# Antibody variants against a bacterial universal stress protein

The target is a bacterial universal stress protein: MPVAVVHADTPEGHAALTAAAREAAHGDGTTLVLVAVDDDGASGQRELDSVRADVTATLGTDGWELRTAVHDGDPVAALVDLVERSGAERLVVGSRDRNALGKFLLERRLQRLLLEAPVPVLVVKGTDADE

The starting antibody Fv, numbered sequentially along each chain: VH: QVQLVQSGAEVKKPGASVKVSCKASGYTFTDSIINWMRQAPGQGLEWMGWIIVLFDTTTYADKFQGRVTFTLDTSISTAYMELSRLRSDDTAVYYCARREINSGFEFEYWGQGTLVTVSS VL: DVVMTQSPLSLPVTLGQPASISCRSSQSVRRTSSYDFLHWYLQKPGQSPQLLIYLGSKRASGVPDRFSGSGSGTDFTLKISRVEAEDVGVYYCMQLLQGLYTFGQGTKLEIK

Computed backbone of the complex, before any changes:
Amino acid sequence: MPVAVVHADTPEGHAALTAAAREAAHGDGTTLVLVAVDDDGASGQRELDSVRADVTATLGTDGWELRTAVHDGDPVAALVDLVERSGAERLVVGSRDRNALGKFLLERRLQRLLLEAPVPVLVVKGTDADE
Amino acid sequence: QVQLVQSGAEVKKPGASVKVSCKASGYTFTDSIINWMRQAPGQGLEWMGWIIVLFDTTTYADKFQGRVTFTLDTSISTAYMELSRLRSDDTAVYYCARREINSGFEFEYWGQGTLVTVSS
Amino acid sequence: DVVMTQSPLSLPVTLGQPASISCRSSQSVRRTSSYDFLHWYLQKPGQSPQLLIYLGSKRASGVPDRFSGSGSGTDFTLKISRVEAEDVGVYYCMQLLQGLYTFGQGTKLEIK
């Protein structure tokens, strides 16, 4: 079964890519890397080329595909629609580790994905050691 | 079976605080997003905010920002709503409701409600 | 701010007759190509609200098929094909948009 993952060029985003690839491999599936861009012209294409380079550096050349959409100011809505259309049974998302009070730092995008995604969301924490 | 049991009715003076509990059973507590609503006498439902249990992360409706706090005691599968600086127009039945974190978009299970009366 | 407007606010109905309740959102609640984040609840006298319809048109577990939801985007309708005595109560629509929930003001259904 395919496993969807939200791309971010961050330590937690790379952890999410790796976790999604591992899960997809166990299920004989592919990793679907989701990207919402705000432009379908040259700027958007350059962003997608940058994403391909980052994912290739993280996962290699095989076992994944990009799934892309252009959003109109609400990238979360675009990502939710991509997940639904993908047939994936799970969405993987990276999150920073705990804040200074020991609680996860949930950014607004992740909060919305947890509320709005049509499939189970696996949250993969990044490192809290980068300082 | 899934069940949300709330604490009993309370009578408070203006300026006081109230803390309503919502004890869950029949499901894994950490799989929940707990929502809080209230309903003033003869009026409609009003959403106050939610807490994502697994991450102990809250969002409050703008109207209640600064006066409401949601907390958890996961050892007894209980969520709490505390409302401070009470006014007479805070008199209402307060409800908790459960939504599943990994699916669902709706509040399928509700507590029985807790009447809070604020009077001088 | 999303405003949810229900119509009518009071709905007297004869037993066995159909009933229809309208809910209008000030902004579109369409979230995917397949569904809207719009739900319907019934609050029977003296009870907590209970889910009837979710995602615009899906019936919750145990809800009779005389209840149906329709509409999309900003305009939604709950229909009861044949009203029964146990259908008395206040009906609310509710939406989720950008992580925030909003209820309509409610429609009180009564048997006349």
């Amino acid at each position: 079964m395919p496993v969807a993952v939200v791309h971010a060029d961050t330590p937690e985003g790379h952890a999410a890519l790796t976790a999604a690839a591992r899960e997809a491999a166990h299920g004989d599936g592919t990793t679907l890397v989701l990207v919402a861009v705000d432009d379908d012209g040259a700027s958007g294409q350059r962003e997608l080329d940058s994403v391909r380079a980052d994912v290739t550096a993280t996962l290699g050349t095989d076992g994944w595909e990009l799934r892309t959409a252009v959003h109109d100011g609400d990238p979360v809505a675009a990502l939710v629609d991509l997940v639904e259309r993908s047939g994936a049974e799970r969405l993987v998302v990276g999150s920073r580790d705990r804040n200074a009070l020991g609680k996860f730092l949930l950014e607004r995008r992740l909060q919305r994905l947890l509320l709005e995604a049509p499939v189970p969301v696996l949250v993969v924490k990044g490192t809290d050691a980068d300082e | 079976q899934v069940q949300l049991v709330q604490s009993g009715a309370e009578v408070k003076k203006p300026g006081a605080s109230v803390k309503v509990s919502c004890k869950a059973s029949g499901y894994t507590f950490t799989d929940s997003i707990i929502n809080w609503m209230r309903q003033a006498p003869g009026q409609g439902l009003e959403w106050m905010g939610w807490i994502i249990v697994l991450f102990d992360t809250t969002t409050y409706a703008d109207k209640f920002q600064g006066r409401v706090t949601f907390t958890l005691d996961t050892s007894i599968s209980t969520a709490y709503m505390e409302l401070s600086r009470l006014r007479s127009d805070d008199t209402a039945v307060y409800y908790c409701a459960r939504r599943e974190i990994n699916s669902g978009f709706e509040f399928e299970y509700w507590g029985q409600g807790t009447l809070v009366t604020v009077s001088s | 701010d999303v405003v949810m407007t229900q119509s009518p606010l009071s709905l007297p109905v004869t037993l066995g007759q159909p009933a229809s309740i309208s809910c209008r959102s000030s902004q579109s609640v369409r979230r995917t190509s397949s569904y809207d984040f719009l739900h319907w609840y019934l609050q029977k006298p003296g009870q907590s609200p209970q889910l009837l319809i979710y995602l615009g048109s899906k019936r919750a577990s145990g809800v009779p098929d005389r209840f149906s939801g329709s509409g999309s985007g900003t305009d939604f309708t709950l229909k009861i094909s044949r009203v029964e005595a146990e259908d008395v109560g206040v009906y609310y629509c509710m939406q989720l948009l950008q992580g925030l929930y909003t209820f309509g003001q409610g429609t009180k259904l009564e048997i006349k």

All structures and binding outcomes here are computed predictions, and none comes from an experiment.

1. What does light Y35R do in CDR-L1? It is predicted to destabilize the complex relative to the starting design, our first baseline. The tyrosine lies against target E84 and P118, whereas the arginine variant cannot be placed reliably. Arginine could in principle pair with the glutamate, but a ring probably suits the proline better.

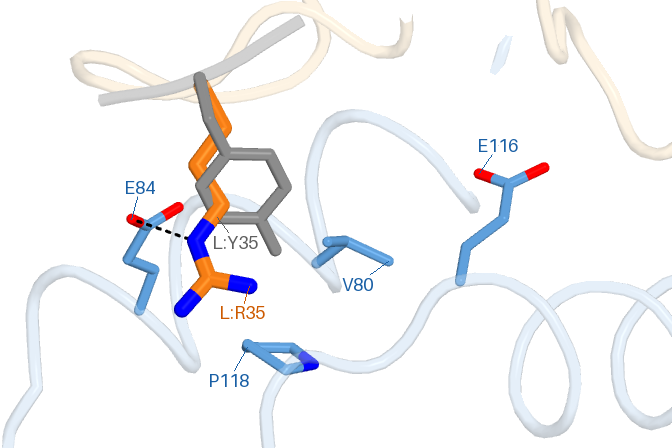
Light Y35R near target V80, E84, E116 and P118, with the old side chain gray, the new one orange and target residues blue. These views use one predicted model apiece and draw its polar contacts as dashes; the text counts only contacts that most of the models share.

2. How does heavy N102Y, in CDR-H3, fare? The modelled interaction gets much weaker. Asparagine rests on target P120, and with tyrosine no dependable binding arrangement emerges. The large ring may simply need more room than this spot offers.

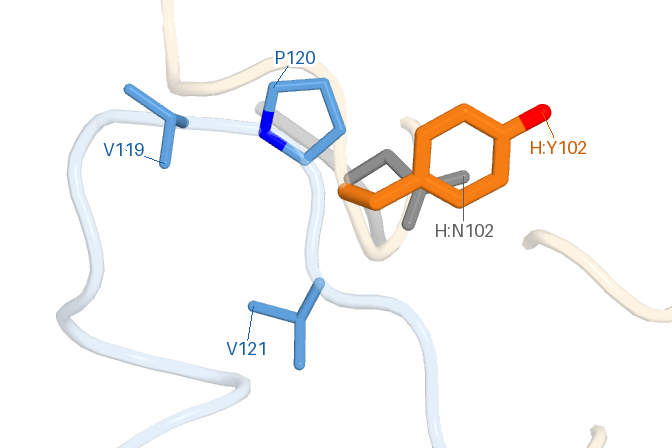
Heavy N102Y beside target V119, P120 and V121.

3. What about isoleucine at the same position, heavy N102I? This is inferior to the baseline by the score, though less severely. Its placement is also uncertain, so nothing can be said to replace the contact with target P120. A hydrophobic side chain is apparently not enough, and branching near the backbone may be awkward here.

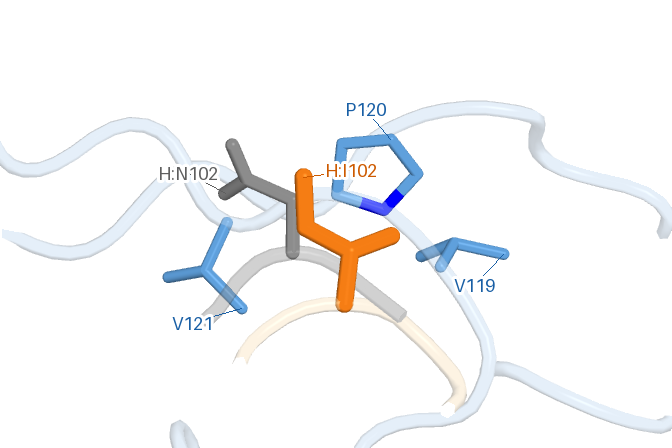
Heavy N102I beside target V119, P120 and V121.

4. What happens when heavy D56P/T57R in CDR-H2 is combined with light F37L in CDR-L1? The result is a far poorer predicted binder, with no trustworthy geometry. In the baseline, heavy D56 forms a salt bridge with target K103, heavy T57 touches target L106, and light F37 meets target E116. Removing an acid and adding a base near a lysine looks unfavorable, but the step cannot single out one mutation.

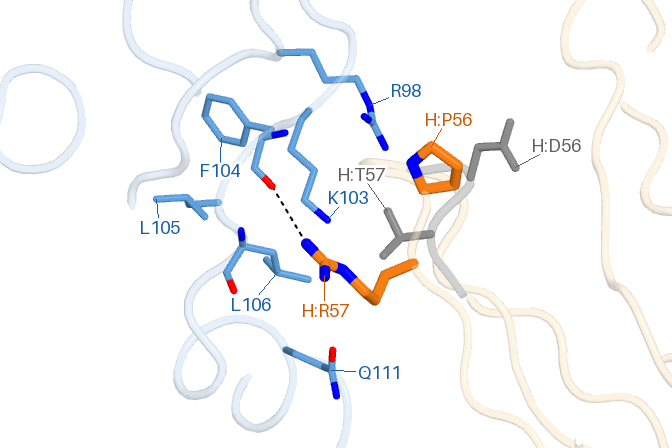
Heavy D56P/T57R with target residues including K103, L106 and Q111.

5. Does heavy I101R, in CDR-H3, help or hurt? It is expected to hurt badly. Isoleucine makes a nonpolar contact with target L114, and the arginine variant finds no clear seat. Burying a charge against that leucine would probably be costly.

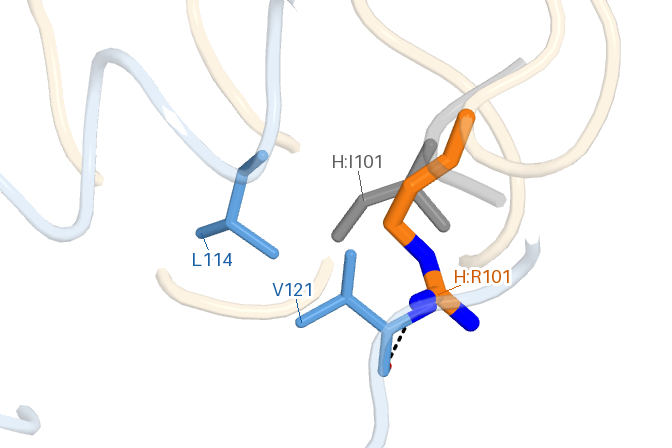
Heavy I101R next to target L114 and V121.

6. What follows from light S33W in CDR-L1? The complex is predicted to be strongly destabilized. Serine hydrogen-bonds to target D81 through both its backbone and its side chain. The variant's contacts are unresolved, but tryptophan lacks the hydroxyl, and its bulk could push the backbone away too.

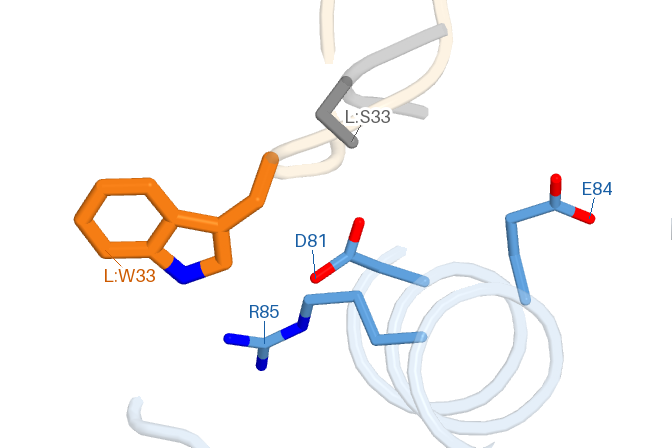
Light S33W near target D81, E84 and R85.

7. And an exchange of aromatics, heavy F55W in CDR-H2? It is far inferior by the score. Phenylalanine nestles among target F104, L106, L114 and V123, while the tryptophan variant has no well-defined position. This hydrophobic patch may be selective about ring size and shape.

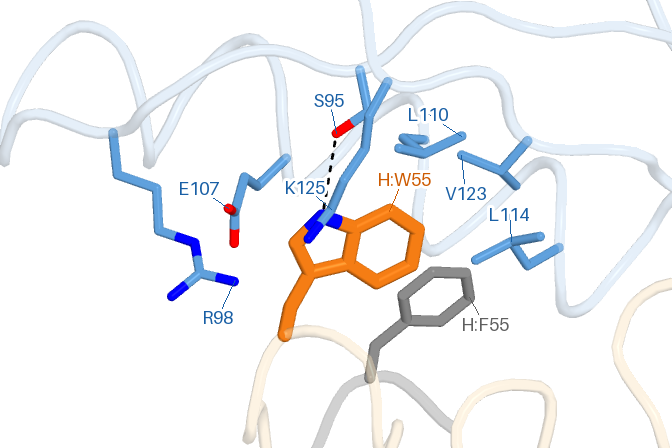
Heavy F55W amid target residues including S95, L110, L114 and V123.

8. What comes of light R30Q in CDR-L1? The modelled interaction gets stronger, and this variant becomes the baseline. Arginine has no lasting contact, whereas glutamine lies against target E116. Heavy I52 and T57 now reach target Q111, and heavy N102 hydrogen-bonds to the backbone of target V121, although heavy F105 leaves target E116. Light R31 gives up its salt bridge with target D74 but also escapes the like charge of target R112. Less positive charge may let the loop settle more comfortably.

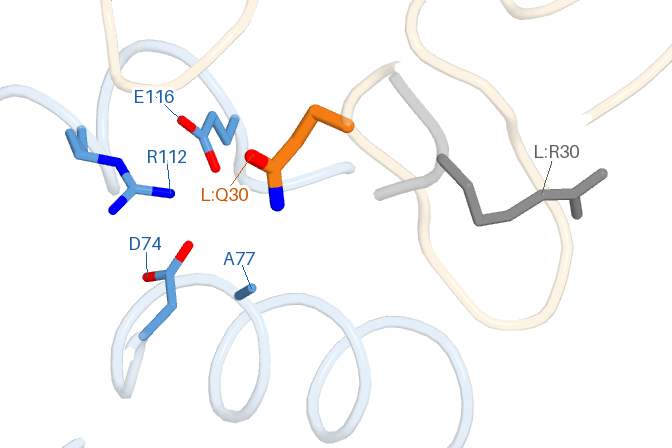
Light R30Q with target D74, A77, R112 and E116.

9. Where does light Q30K/S34K/L100W, spanning CDR-L1 and CDR-L3, take us? It gives a much poorer predicted binder. Light K30 loses target E116, light K34 touches target E84 without serine's hydrogen bond, and light position 100 has no steady partner before or after. The contact changes elsewhere from step 8 all reverse. That fits the idea that extra positive charge in CDR-L1 is unwelcome, though these mutations are not tested separately.

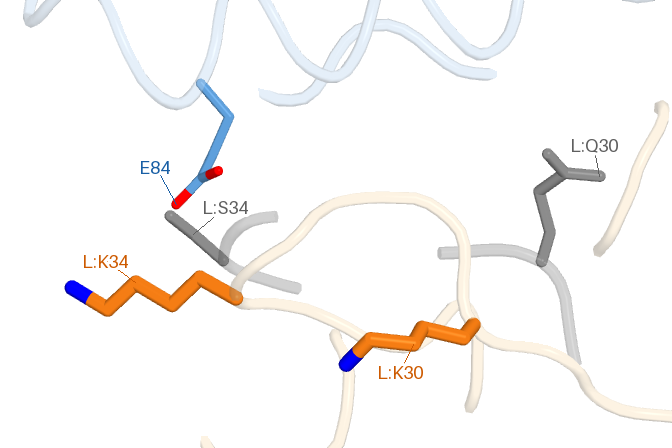
Light Q30K/S34K with target E84, the old binder laid onto the new pose.

10. What is the effect of heavy S103E in CDR-H3? It is predicted to destabilize the complex greatly. Serine only grazes target A117, and the glutamate variant cannot be positioned with confidence. The nonpolar target stretch from A117 to P120 presumably offers little to a longer, charged side chain.

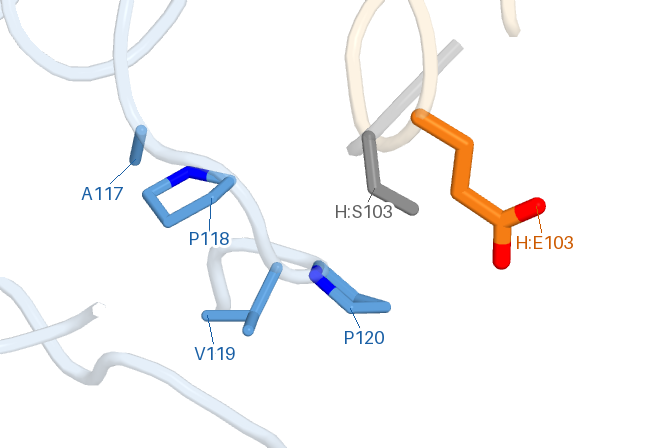
Heavy S103E alongside target A117, P118, V119 and P120.

11. How about heavy F107V in CDR-H3 together with light Y35F/Y101M in CDR-L1 and CDR-L3? The combination is superior by the score, and all three mutations enter the baseline. Light Y35 by now touches only target E84, while phenylalanine also reaches V80 and P118, nonpolar partners suited to a ring without a hydroxyl. Heavy position 107 makes no steady contact either way, and light position 101 loses a faint one with target L115. The antibody also shifts: heavy I52 gains target L115, heavy L54 gains target V123, heavy F55 trades target F104 and V123 for L110, and heavy R99 stops leaning on target L115. The credit belongs to the set as a whole.

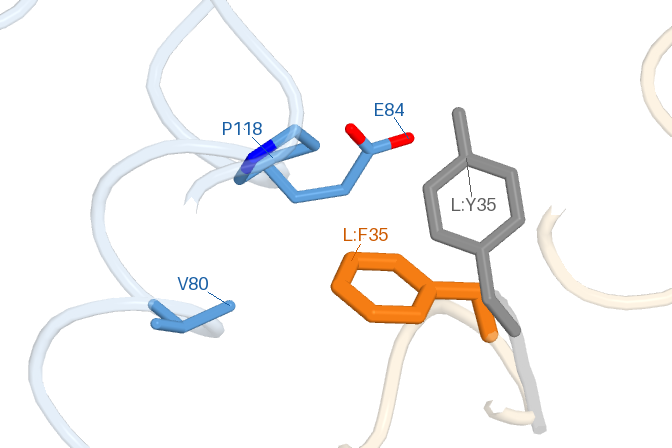
Light Y35F with target V80, E84 and P118.

12. Which way does light Q98H, in CDR-L3, move things? The modelled interaction gets weaker. Glutamine lies along target R112, but histidine only brushes R112 and E116. Light Q30 loses the hydrogen bond it now makes to target E116, while light R31 forms salt bridges with target D74 and E116 and again approaches R112. The added salt bridges apparently do not make up for the other changes.

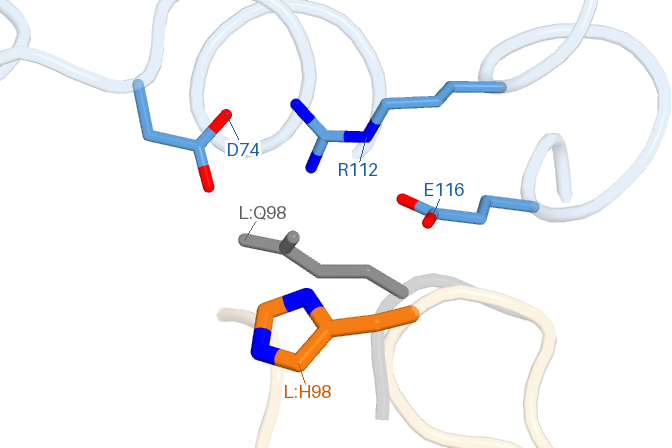
Light Q98H near target D74, R112 and E116.

13. How does heavy I101R behave on the present baseline? Once more it is expected to hurt a great deal. Besides touching target L114, this CDR-H3 isoleucine now shares a backbone-to-backbone hydrogen bond with target V121. Arginine again leaves the binding geometry undetermined, reinforcing the inference that this site prefers a nonpolar residue.

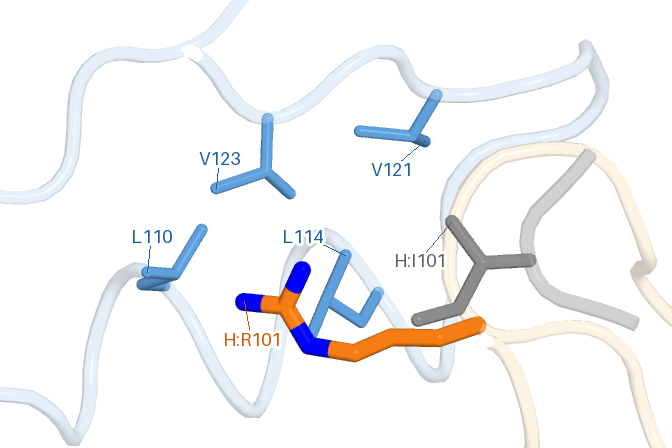
Heavy I101R laid onto the earlier design's pose, with target L110, L114, V121 and V123.

14. What does light V29L do in CDR-L1? Predicted binding is essentially unchanged, and the baseline keeps valine. Neither residue engages the target steadily. Heavy R99 loses its hydrogen bond to the backbone of target L115, heavy F105 leaves target A117, light Q30 loses its bond to target E116, and light R31 nears target R112. These changes look unfavorable, so the contacts do not explain the even result.

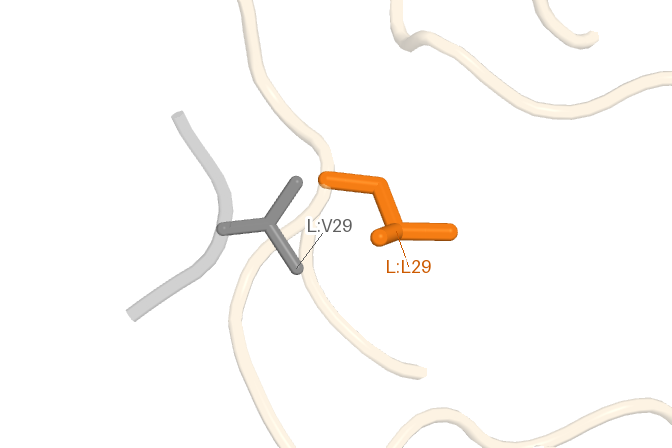
Light V29L, with no target residue close enough to draw.

15. What should we expect of light T32K/S34D/Q98W, across CDR-L1 and CDR-L3? It is far inferior by the score and yields no reliable arrangement. In the baseline, light T32 touches target D81, light S34 hydrogen-bonds to that aspartate and rests on target E84, and light Q98 meets target R112. A new aspartate could be repelled by those acids, though either accompanying mutation may also contribute.

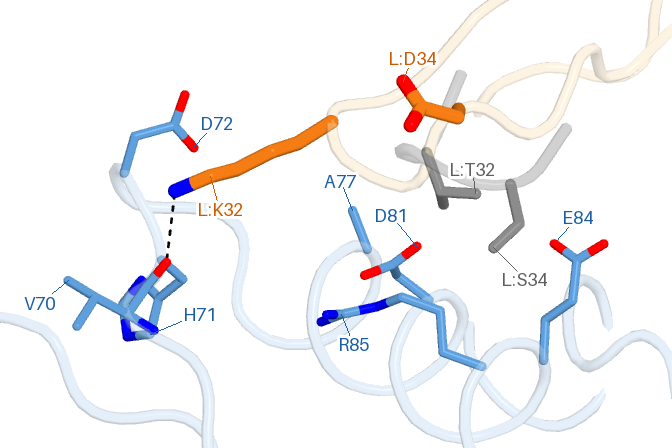
Light T32K/S34D with target residues including A77, D81, E84 and R85.

16. And heavy G104W, in CDR-H3? The modelled interaction becomes far weaker. Glycine sits just within reach of target V119 and P120, and the tryptophan variant has no convincing placement. There may be no space for its rings, or the loop may need glycine's backbone freedom.

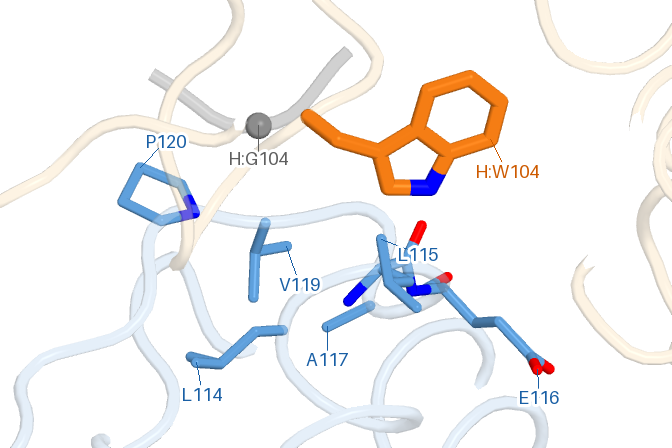
Heavy G104W laid onto the earlier design's pose, with target residues including L114, A117, V119 and P120.

17. What does heavy N102S bring to CDR-H3? It is predicted to stabilize the complex and joins the baseline. Serine, like the asparagine it replaces, only skims target P120 and V121, so local contacts do not explain the gain. Elsewhere, heavy F55 recovers target F104 and light Q98 adds a hydrogen bond to target R108. Since tyrosine and isoleucine both fare poorly here, a small side chain may let the surrounding loops seat better.

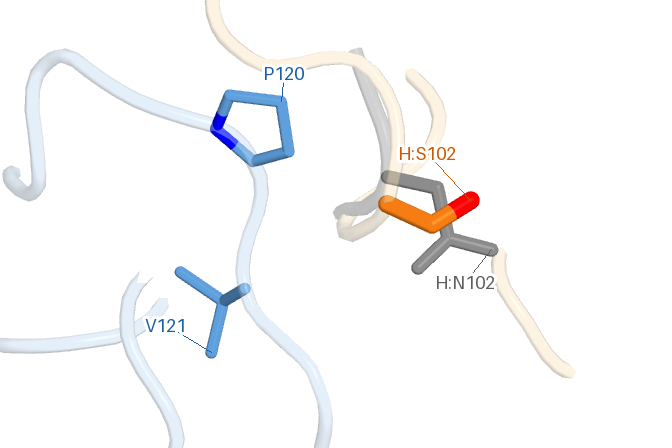
Heavy N102S beside target P120 and V121.

The best design overall carries heavy N102S/F107V and light R30Q/Y35F/Y101M, and is a far better predicted binder than the start: VH: QVQLVQSGAEVKKPGASVKVSCKASGYTFTDSIINWMRQAPGQGLEWMGWIIVLFDTTTYADKFQGRVTFTLDTSISTAYMELSRLRSDDTAVYYCARREISSGFEVEYWGQGTLVTVSS VL: DVVMTQSPLSLPVTLGQPASISCRSSQSVQRTSSFDFLHWYLQKPGQSPQLLIYLGSKRASGVPDRFSGSGSGTDFTLKISRVEAEDVGVYYCMQLLQGLMTFGQGTKLEIK

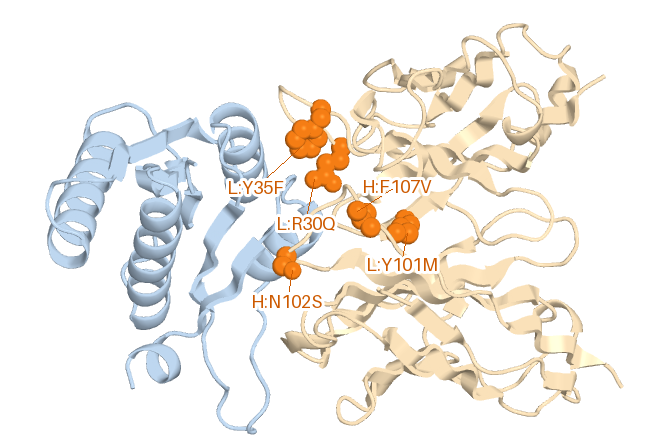
The whole final complex, target pale blue and binder pale orange, with side chains that differ from the start as orange spheres.

What, then, does this target want from a binder? The predictions favor closely fitted hydrophobic side chains on the heavy chain: F55 against target F104, L106, L110 and L114, I101 against target L114 and V121, W50 against target Q111 and L115, and F105 along target E116 to P118. Hydrogen bonds from heavy R99 and the backbone of heavy I101 secure the target's main chain. Heavy positions 102 to 104 do best with small residues: serine, serine and glycine.

On the light chain, the predictions favor glutamine at 30 for target E116, serines at 33 and 34 for target D81 and E84, an aromatic ring at 35 for target V80 and P118, and glutamine at 98 for target R108 and R112. They disfavor charge at heavy 101 or 103, larger side chains at heavy 55, 102 or 104 or light 33, and positive residues at light 30 or 35, even with target acids nearby.